Minibinder design against an SRPBCC family protein

The target was an SRPBCC family protein from Actinomycetota, possibly a single domain of it. The binding site took in a largely hydrophobic loop, the following helix with its polar and charged side chains, and neighbouring strands and loops.

Target sequence: MAESVKDSIDISATAEEIFDVATDFEKYPEWNPQIKKVKILETDEDGYATEVWFEVDAKVRKVKYTLEYDYSKWPKGYSWKLVEGDVKKLSGSYKFDEFEDVTDVTYQLSIDPGFSVPGFLKRQGEKQIVKGALEDLKKRVEKG

Starting binder, 84 residues: SVEYDPNLDGEDAANDEPVTEENRRELAEYLENISPERYQDFTEFLIALASYIMQHPRIRRKAMDLLLLVLRTIAILRRRIAAQ

Structure prediction before any mutation:
């Protein structure tokens, strides 16, 4: 019923290197073309952003939301959930399984837009976001 | 060195879900029953989906049936909105 979508990709980097790229939120507009603005609202004692506001260009309008991040599994992954914004629910996670000089990166995502949509389109929407995010992260990490 | 990932390069059938006739019937029924107050919301959802597919060439190539369905559905909803 409320199933999340996940997929994975191999990235030629350490878990820590991928973690650092994925959590460098202020640089997201450089490699995520739909992300227009990012604001770090809170940080922890180690300087990791624990609450981040995003503005995304969904072509017909801008979508805004604030996410809260949990780094308790560092460097093996992290998770996030919606604080507030233009969707009803949003949650996801990265899992980083490092072996030698390659890391298997698993991305999991669930979005509730706040109104009923055909289930197959919701799953396809989540699937396309997950695939695109993994491809974009791989390119950013491996291209340097 | 860089490892080849057969699940992502060229053949990604594990992540490829074609649009079925059941999916098309589900959408048709949804379009029959959707309230006019939701037309803009659903249109925006569909545009976001189409935009994401179009921005990722490898995905676009594997999801052409889905993209075409989404674009046609957007056109239907836009005509309904204009008729109000």
């Amino acid at each position: 019923m409320a199933e999340s979508v996940k997929d994975s990709i191999d990235i030629s980097a350490t878990a820590e290197e991928i973690f650092d790229v994925a959590t460098d939120f202020e640089k997201y507009p450089e490699w995520n073309p739909q992300i227009k603005k990012v604001k770090i609202l809170e940080t922890d004692e180690d300087g990791y952003a624990t609450e981040v506001w995003f503005e995304v260009d969904a072509k017909v309008r801008k979508v805004k939301y604030t996410l809260e991040y949990d780094y308790s599994k560092w460097p093996k992954g992290y998770s996030w959930k919606l604080v507030e914004g233009d969707v009803k629910k949003l949650s996801g996670s990265y899992k980083f399984d490092e072996f030698e000089d390659v890391t298997d990166v698993t991305y999991q995502l669930s979005i509730d837009p706040g109104f009923s949509v055909p289930g197959f389109l919701k799953r396809q929407g989540e699937k396309q976001i997950v695939k695109g995010a993994l491809e974009d992260l791989k390119k950013r990490v491996e291209k340097g | 060195s860089v490892e080849y990932d057969p699940n992502l390069d060229g053949e990604d059938a594990a992540n490829d879900e074609p649009v079925t006739e059941e999916n098309r019937r589900e959408l048709a029924e949804y379009l029959e029953n959707i309230s006019p107050e939701r037309y803009q919301d659903f249109t925006e959802f569909l545009i976001a989906l189409a935009s994401y597919i179009m921005q990722h060439p490898r995905i676009r190539r594997k999801a052409m049936d889905l993209l075409l369905l989404v674009l046609r559905t957007i056109a239907i909803l836009r005509r309904r909105i204009a008729a109000q």

All structures and outcomes here were computed, and no predicted change in binding was checked by experiment.

In the starting model, the binder's first helix lay against target S116 to F120. Its second helix ran from target F115 past V60 and R61 to I129, and its third touched target F120 and Q124. Each trial mutated the parent, meaning the best binder so far, and was compared with it.

1. L8F+E17H+H56R ranked higher than the starting design and became the parent. In the loop after the second helix, binder H56 had hydrogen-bonded to target D136. In a shifted pose, R56 stayed against target G132 and formed a salt bridge with E135. A long cation plausibly suited this acidic stretch, though its effect was not isolated. Binder H17 lost the glutamate's hydrogen bond to target Q124, and position 8 made no lasting contact either way.

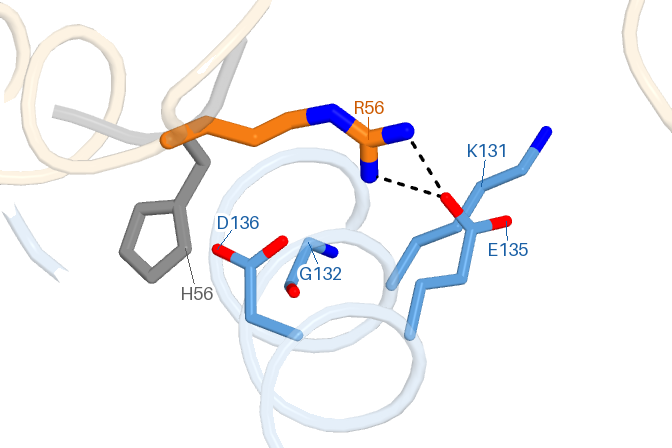
H56R near target K131, G132, E135 and D136, with the old binder overlaid on the new pose, the old side chain gray, the new one orange and target residues blue. Dashes in these pictures mark polar contacts in a single prediction; the text follows the consensus of the predictions, so the two can differ.

2. R38K+L49F+A63R was predicted to destabilize the complex and was dropped. On the second helix, binder R38 had rested against target F115, a contact that lysine did not keep. Binder F49 reached beyond target G125 to L121 and Q124, while R63, on the third helix, traded contact with target Q128 for a hydrogen bond to Q124. The binder moved, perhaps because the larger side chains fitted poorly against the target helix.

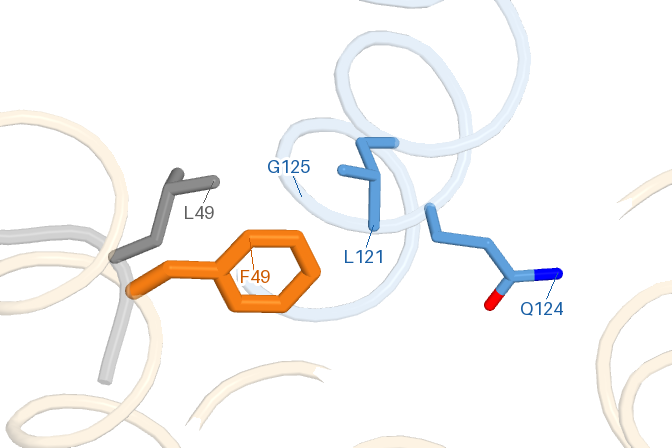
L49F beside target L121, Q124 and G125, with the old binder overlaid on the new pose.

3. With E11W+D41Q+A63L, the modelled interface deteriorated sharply. Binder E11, in the N-terminal loop, had only grazed target E135, whereas W11 lay across Q124, Q128 and K131. Binder Q41 kept its contact with target F115, but L63 hardly reached Q128. As the pose changed, binder M54 left target A58 and K59, so the tryptophan's new contacts may have come at the expense of the fit elsewhere.

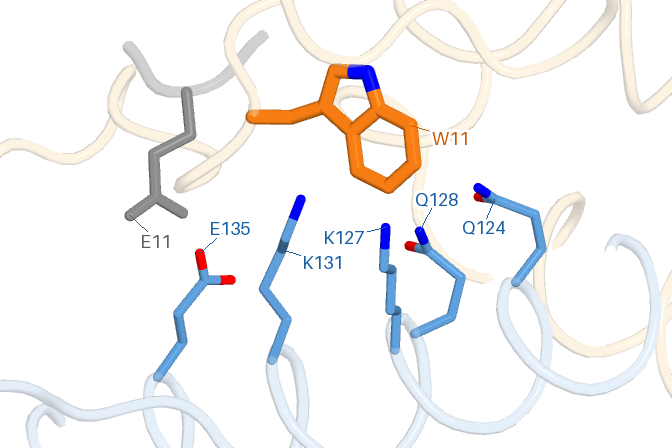
E11W with target Q124, K127, Q128, K131 and E135.

4. L27P+P57A+L69M ranked far below the parent. Binder L27 had lain against target F120, but P27 only brushed L121. Proline lacks a backbone NH and may also have distorted the first helix. Binder A57 lost the loop proline's contacts with target P33 and D136, while M69 still met F120. Contacts thus thinned at both ends of the site, and the binder shifted.

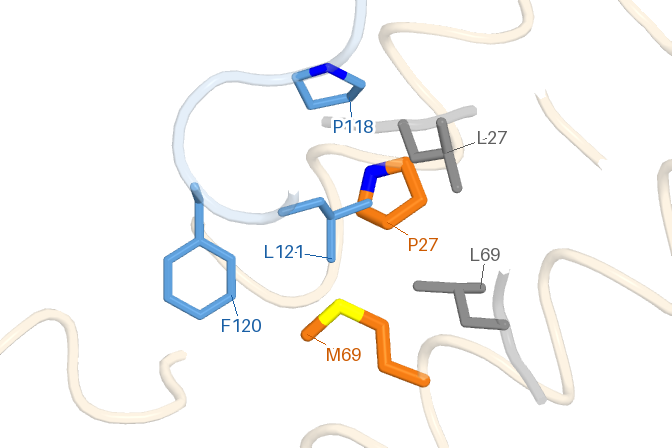
L27P and L69M near target P118, F120 and L121.

5. N23I+R38Y+F42Y was predicted to destabilize the complex severely, and the variant could not be placed reliably on the target. In the parent, binder N23 had touched target F120, R38 had touched F115, and F42 had nestled among F115, V117, P118 and L121. A hydroxyl might be poorly tolerated in that nonpolar cluster, but there were no dependable new contacts to test the idea.

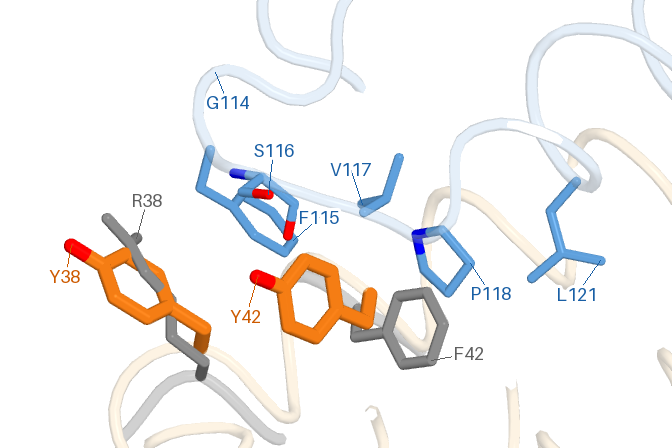
F42Y and R38Y overlaid on the parent's pose, near target G114 to P118 and L121.

6. The modelled interface improved with Y52R+M54L+R60S, which became the parent. Binder Y52 had contacted target Y65, L90 and I129, whereas R52 lay along Q128 and I129. Binder L54 lost methionine's contacts with target A58 and K59. Binder S60 gave up a salt bridge to target E135 but escaped the like charge of K131. These local changes did not clearly explain the gain. The accompanying rearrangement may have helped, since binder E44 left the acidic target D86 and F45 regained L121.

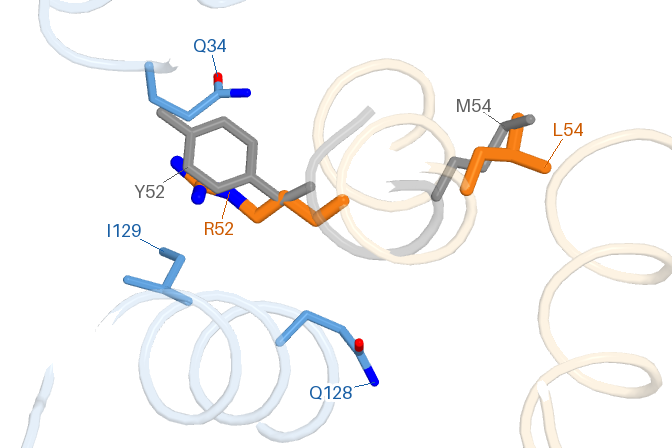
Y52R and M54L near target Q34, Q128 and I129, with the old binder overlaid on the new pose.

7. H17E+F45Y+R52Y ranked lower, and the parent was kept. Binder E17 gained a salt bridge with target R123. On the second helix, binder F45 had touched target V117, L121 and K122, while Y45 turned toward P113 and F115, keeping V117. The restored binder Y52 met target Q34 and I129. Binder P18 and L49 both lost target Q124, but the contacts gave no clear cause for the decline.

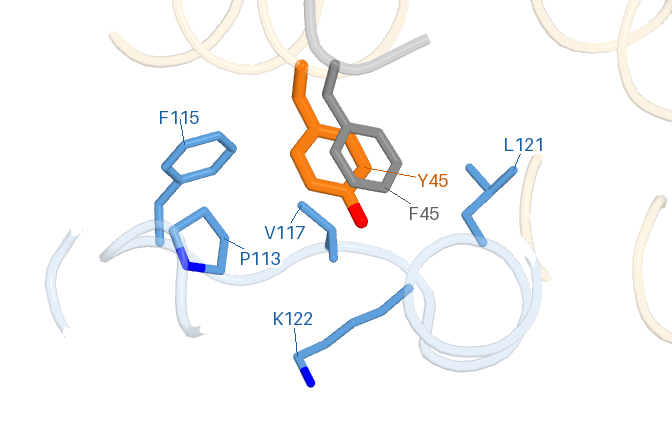
F45Y among target P113, F115, V117, L121 and K122.

8. D41F+E44M+R56E caused a large deterioration in the modelled interface. Binder F41 still touched target F115. M44 stayed against target V60 and R61 but could not keep the glutamate's salt bridge to R61. The charge reversal at binder position 56 created a salt bridge with target K131, while turning attraction to E135 into likely repulsion. Losing the original charge pairs was a plausible cause.

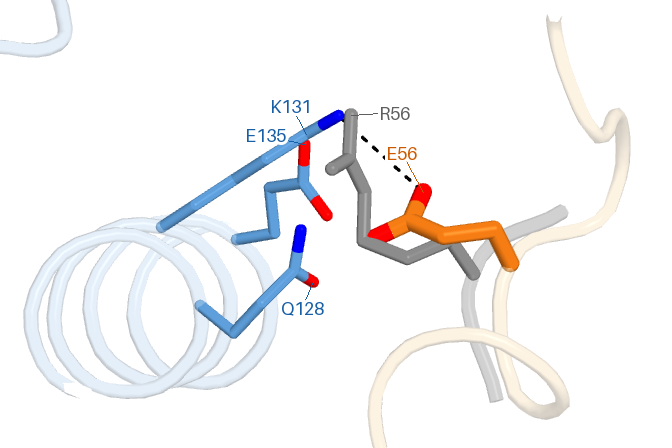
R56E with target Q128, K131 and E135.

9. D41A+F42L+R52A ranked much lower than the parent. All these mutations shortened side chains on the second helix. Binder A41 kept target F115, but L42 touched only F115, where phenylalanine had reached V117, P118 and L121. Binder A52 made just glancing contact with target Q34, Q128 and I129. The smaller residues probably left hydrophobic surface uncovered.

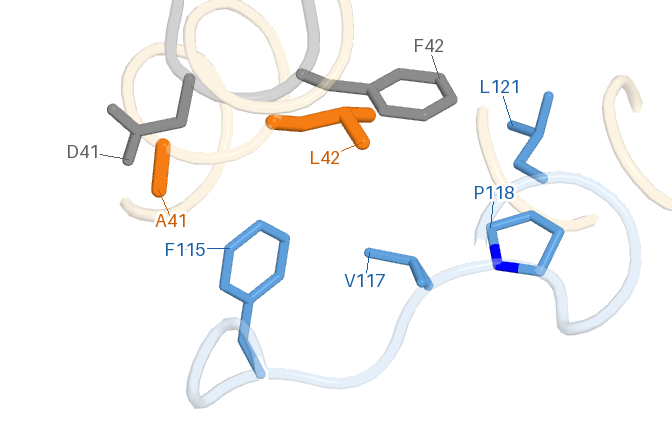
F42L and D41A beside target F115, V117, P118 and L121.

10. G10K+P18F+Y30K was predicted to destabilize the complex. Binder position 10 stayed clear of the target, and F18 touched target Q124 as proline had. On the first helix, binder K30 kept the hydrogen bond to the target S116 backbone and added another to that serine, but lost V117. This suggested that polar bonding did not make up for the tyrosine ring's packing.

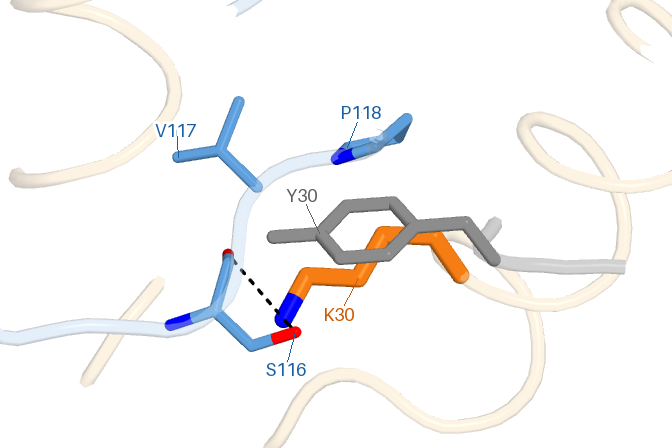
Y30K against target S116, V117 and P118.

11. G10D+A13D+N15D left the ranking essentially unchanged and was not carried forward. In the N-terminal loop, binder D10 gained a salt bridge with target K131, D15 turned a simple contact with K127 into a salt bridge, and position 13 remained unengaged. Charge pairs on an exposed, probably mobile loop may have gained little over contact with water.

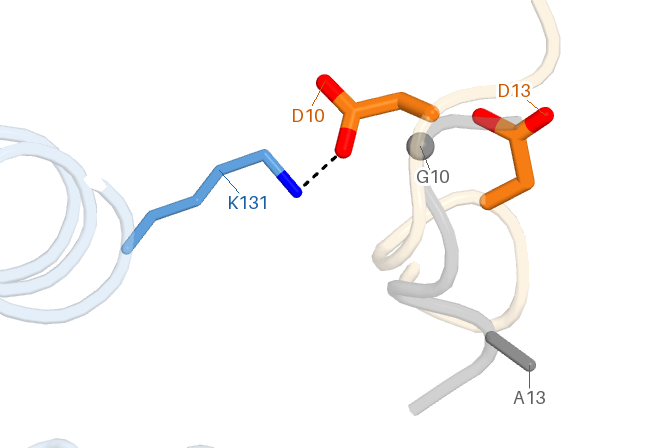
G10D and A13D near target K131.

12. F45Y+R52Y+S60R was predicted to stabilize the complex and became the parent. In a new pose, binder Y45 exchanged target L121 and K122 for I111 and P113, keeping V117. Binder Y52 reached target Y65, L90 and I111 as well as I129, and R60 recovered its salt bridge with E135. The same tyrosines had appeared in the lower-ranked trial 7, alongside H17E instead of S60R. Their value therefore seemed to depend on context, perhaps on a pose that let them reach the target's strands.

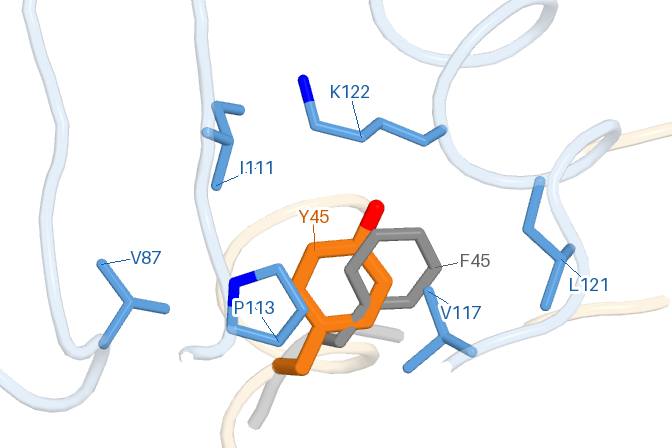
F45Y among target V87, I111, P113, V117, L121 and K122, with the old binder overlaid on the new pose.

13. Y30F+Y45L+R56K ranked far lower. Without the hydroxyl, binder F30 still covered target S116 to P118 but lost the backbone hydrogen bond to S116. Binder L45 touched target P113 and F115, giving up I111 and V117. Binder K56 kept target G132 and the salt bridge to D136, but not that to E135. Each seemingly conservative change removed an interaction, and the binder shifted.

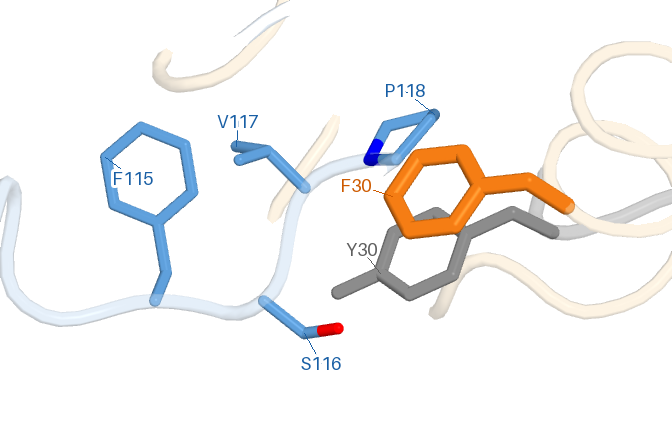
Y30F beside target F115, S116, V117 and P118.

14. The modelled interface deteriorated greatly with N23Y+R38F+D41F. Binder Y23 touched target F120, and F38 and F41 touched F115, just as the polar originals had. The added rings found no new partners, and as the pose moved, binder F42 lost target V117 and D16 lost its salt bridge to K127. Extra bulk at the rim may have disturbed the fit.

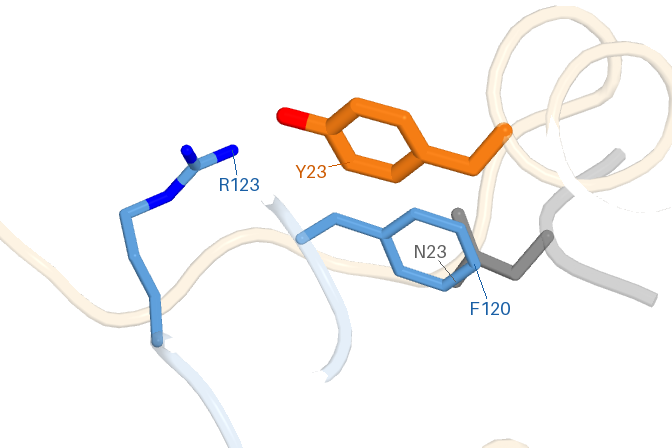
N23Y near target F120 and R123.

15. E26K+L54V+R60A was predicted to be strongly destabilizing. Binder K26 kept target F120 but lost P118, and A60 could not form the salt bridge to E135. Binder position 54 moved from target A58 and K59 to G132, while Y45 left I111. Trial 6 had improved despite removing R60, so the wider displacement may have mattered more than that charge alone.

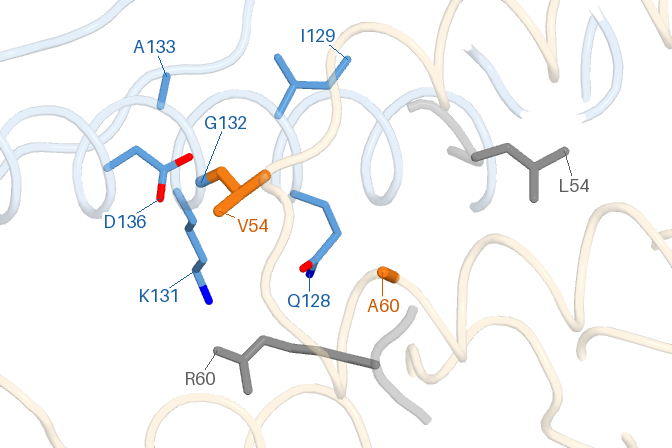
L54V and R60A near target Q128, I129, K131, G132, A133 and D136, with the old binder overlaid on the new pose.

16. Y45F+Q55K+P57K ranked lower and was dropped. In an altered pose, binder F45 kept target V117 but swung from I111 and P113 to L121. Binder Q55 had touched target I35 and V56 and hydrogen-bonded to Y65, whereas K55 only skimmed P33 and Q34. Binder K57 lost target P33. The lysines seemed to fit this partly nonpolar surface poorly.

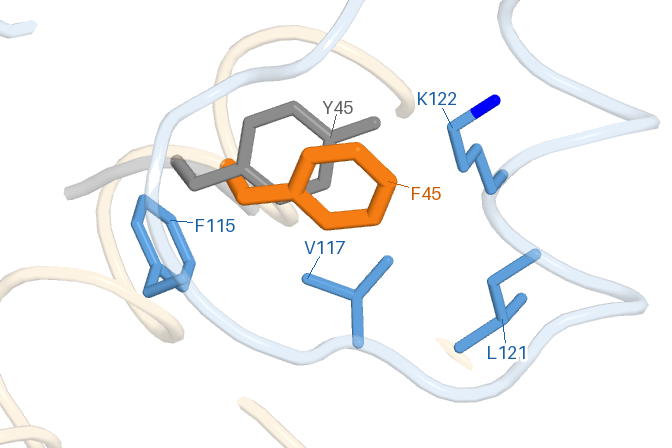
Y45F near target F115, V117, L121 and K122, with the old binder overlaid on the new pose.

The best design overall came from trial 12 and carried L8F+E17H+F45Y+M54L+H56R, with Y52 and R60 restored. It ranked far above the start, and its interface was predicted with confidence.

Final sequence: SVEYDPNFDGEDAANDHPVTEENRRELAEYLENISPERYQDFTEYLIALASYILQRPRIRRKAMDLLLLVLRTIAILRRRIAAQ

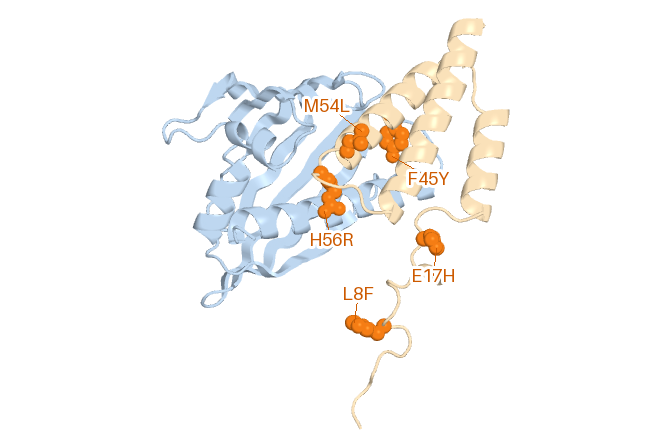
The final complex, with the target pale blue, the binder pale orange and side chains that differ from the start as orange spheres.

The predictions favored an aromatic core flanked by matched charges, although every trial combined mutations, so single-position preferences remained inferences. Against the target's hydrophobic loop, they favored binder F42 and Y30, the latter supplying both a ring and a hydrogen bond to the S116 backbone, with L27 against target F120. Binder Y45 and Y52 reached toward target I111, Y65 and L90 in the best pose, though phenylalanine and arginine, respectively, had served in another. Around this core, the models favored binder R56 and R60 facing target E135 and D136, E44 paired with target R61, and Q55 and P57 against target Y65 and P33.

Changes to avoid, by the same predictions, were shrinking the core side chains, putting proline in the first helix, reversing the charge at binder position 56, and adding aromatic bulk at binder positions 23, 38 and 41. Extra salt bridges from the N-terminal loop brought no predicted benefit.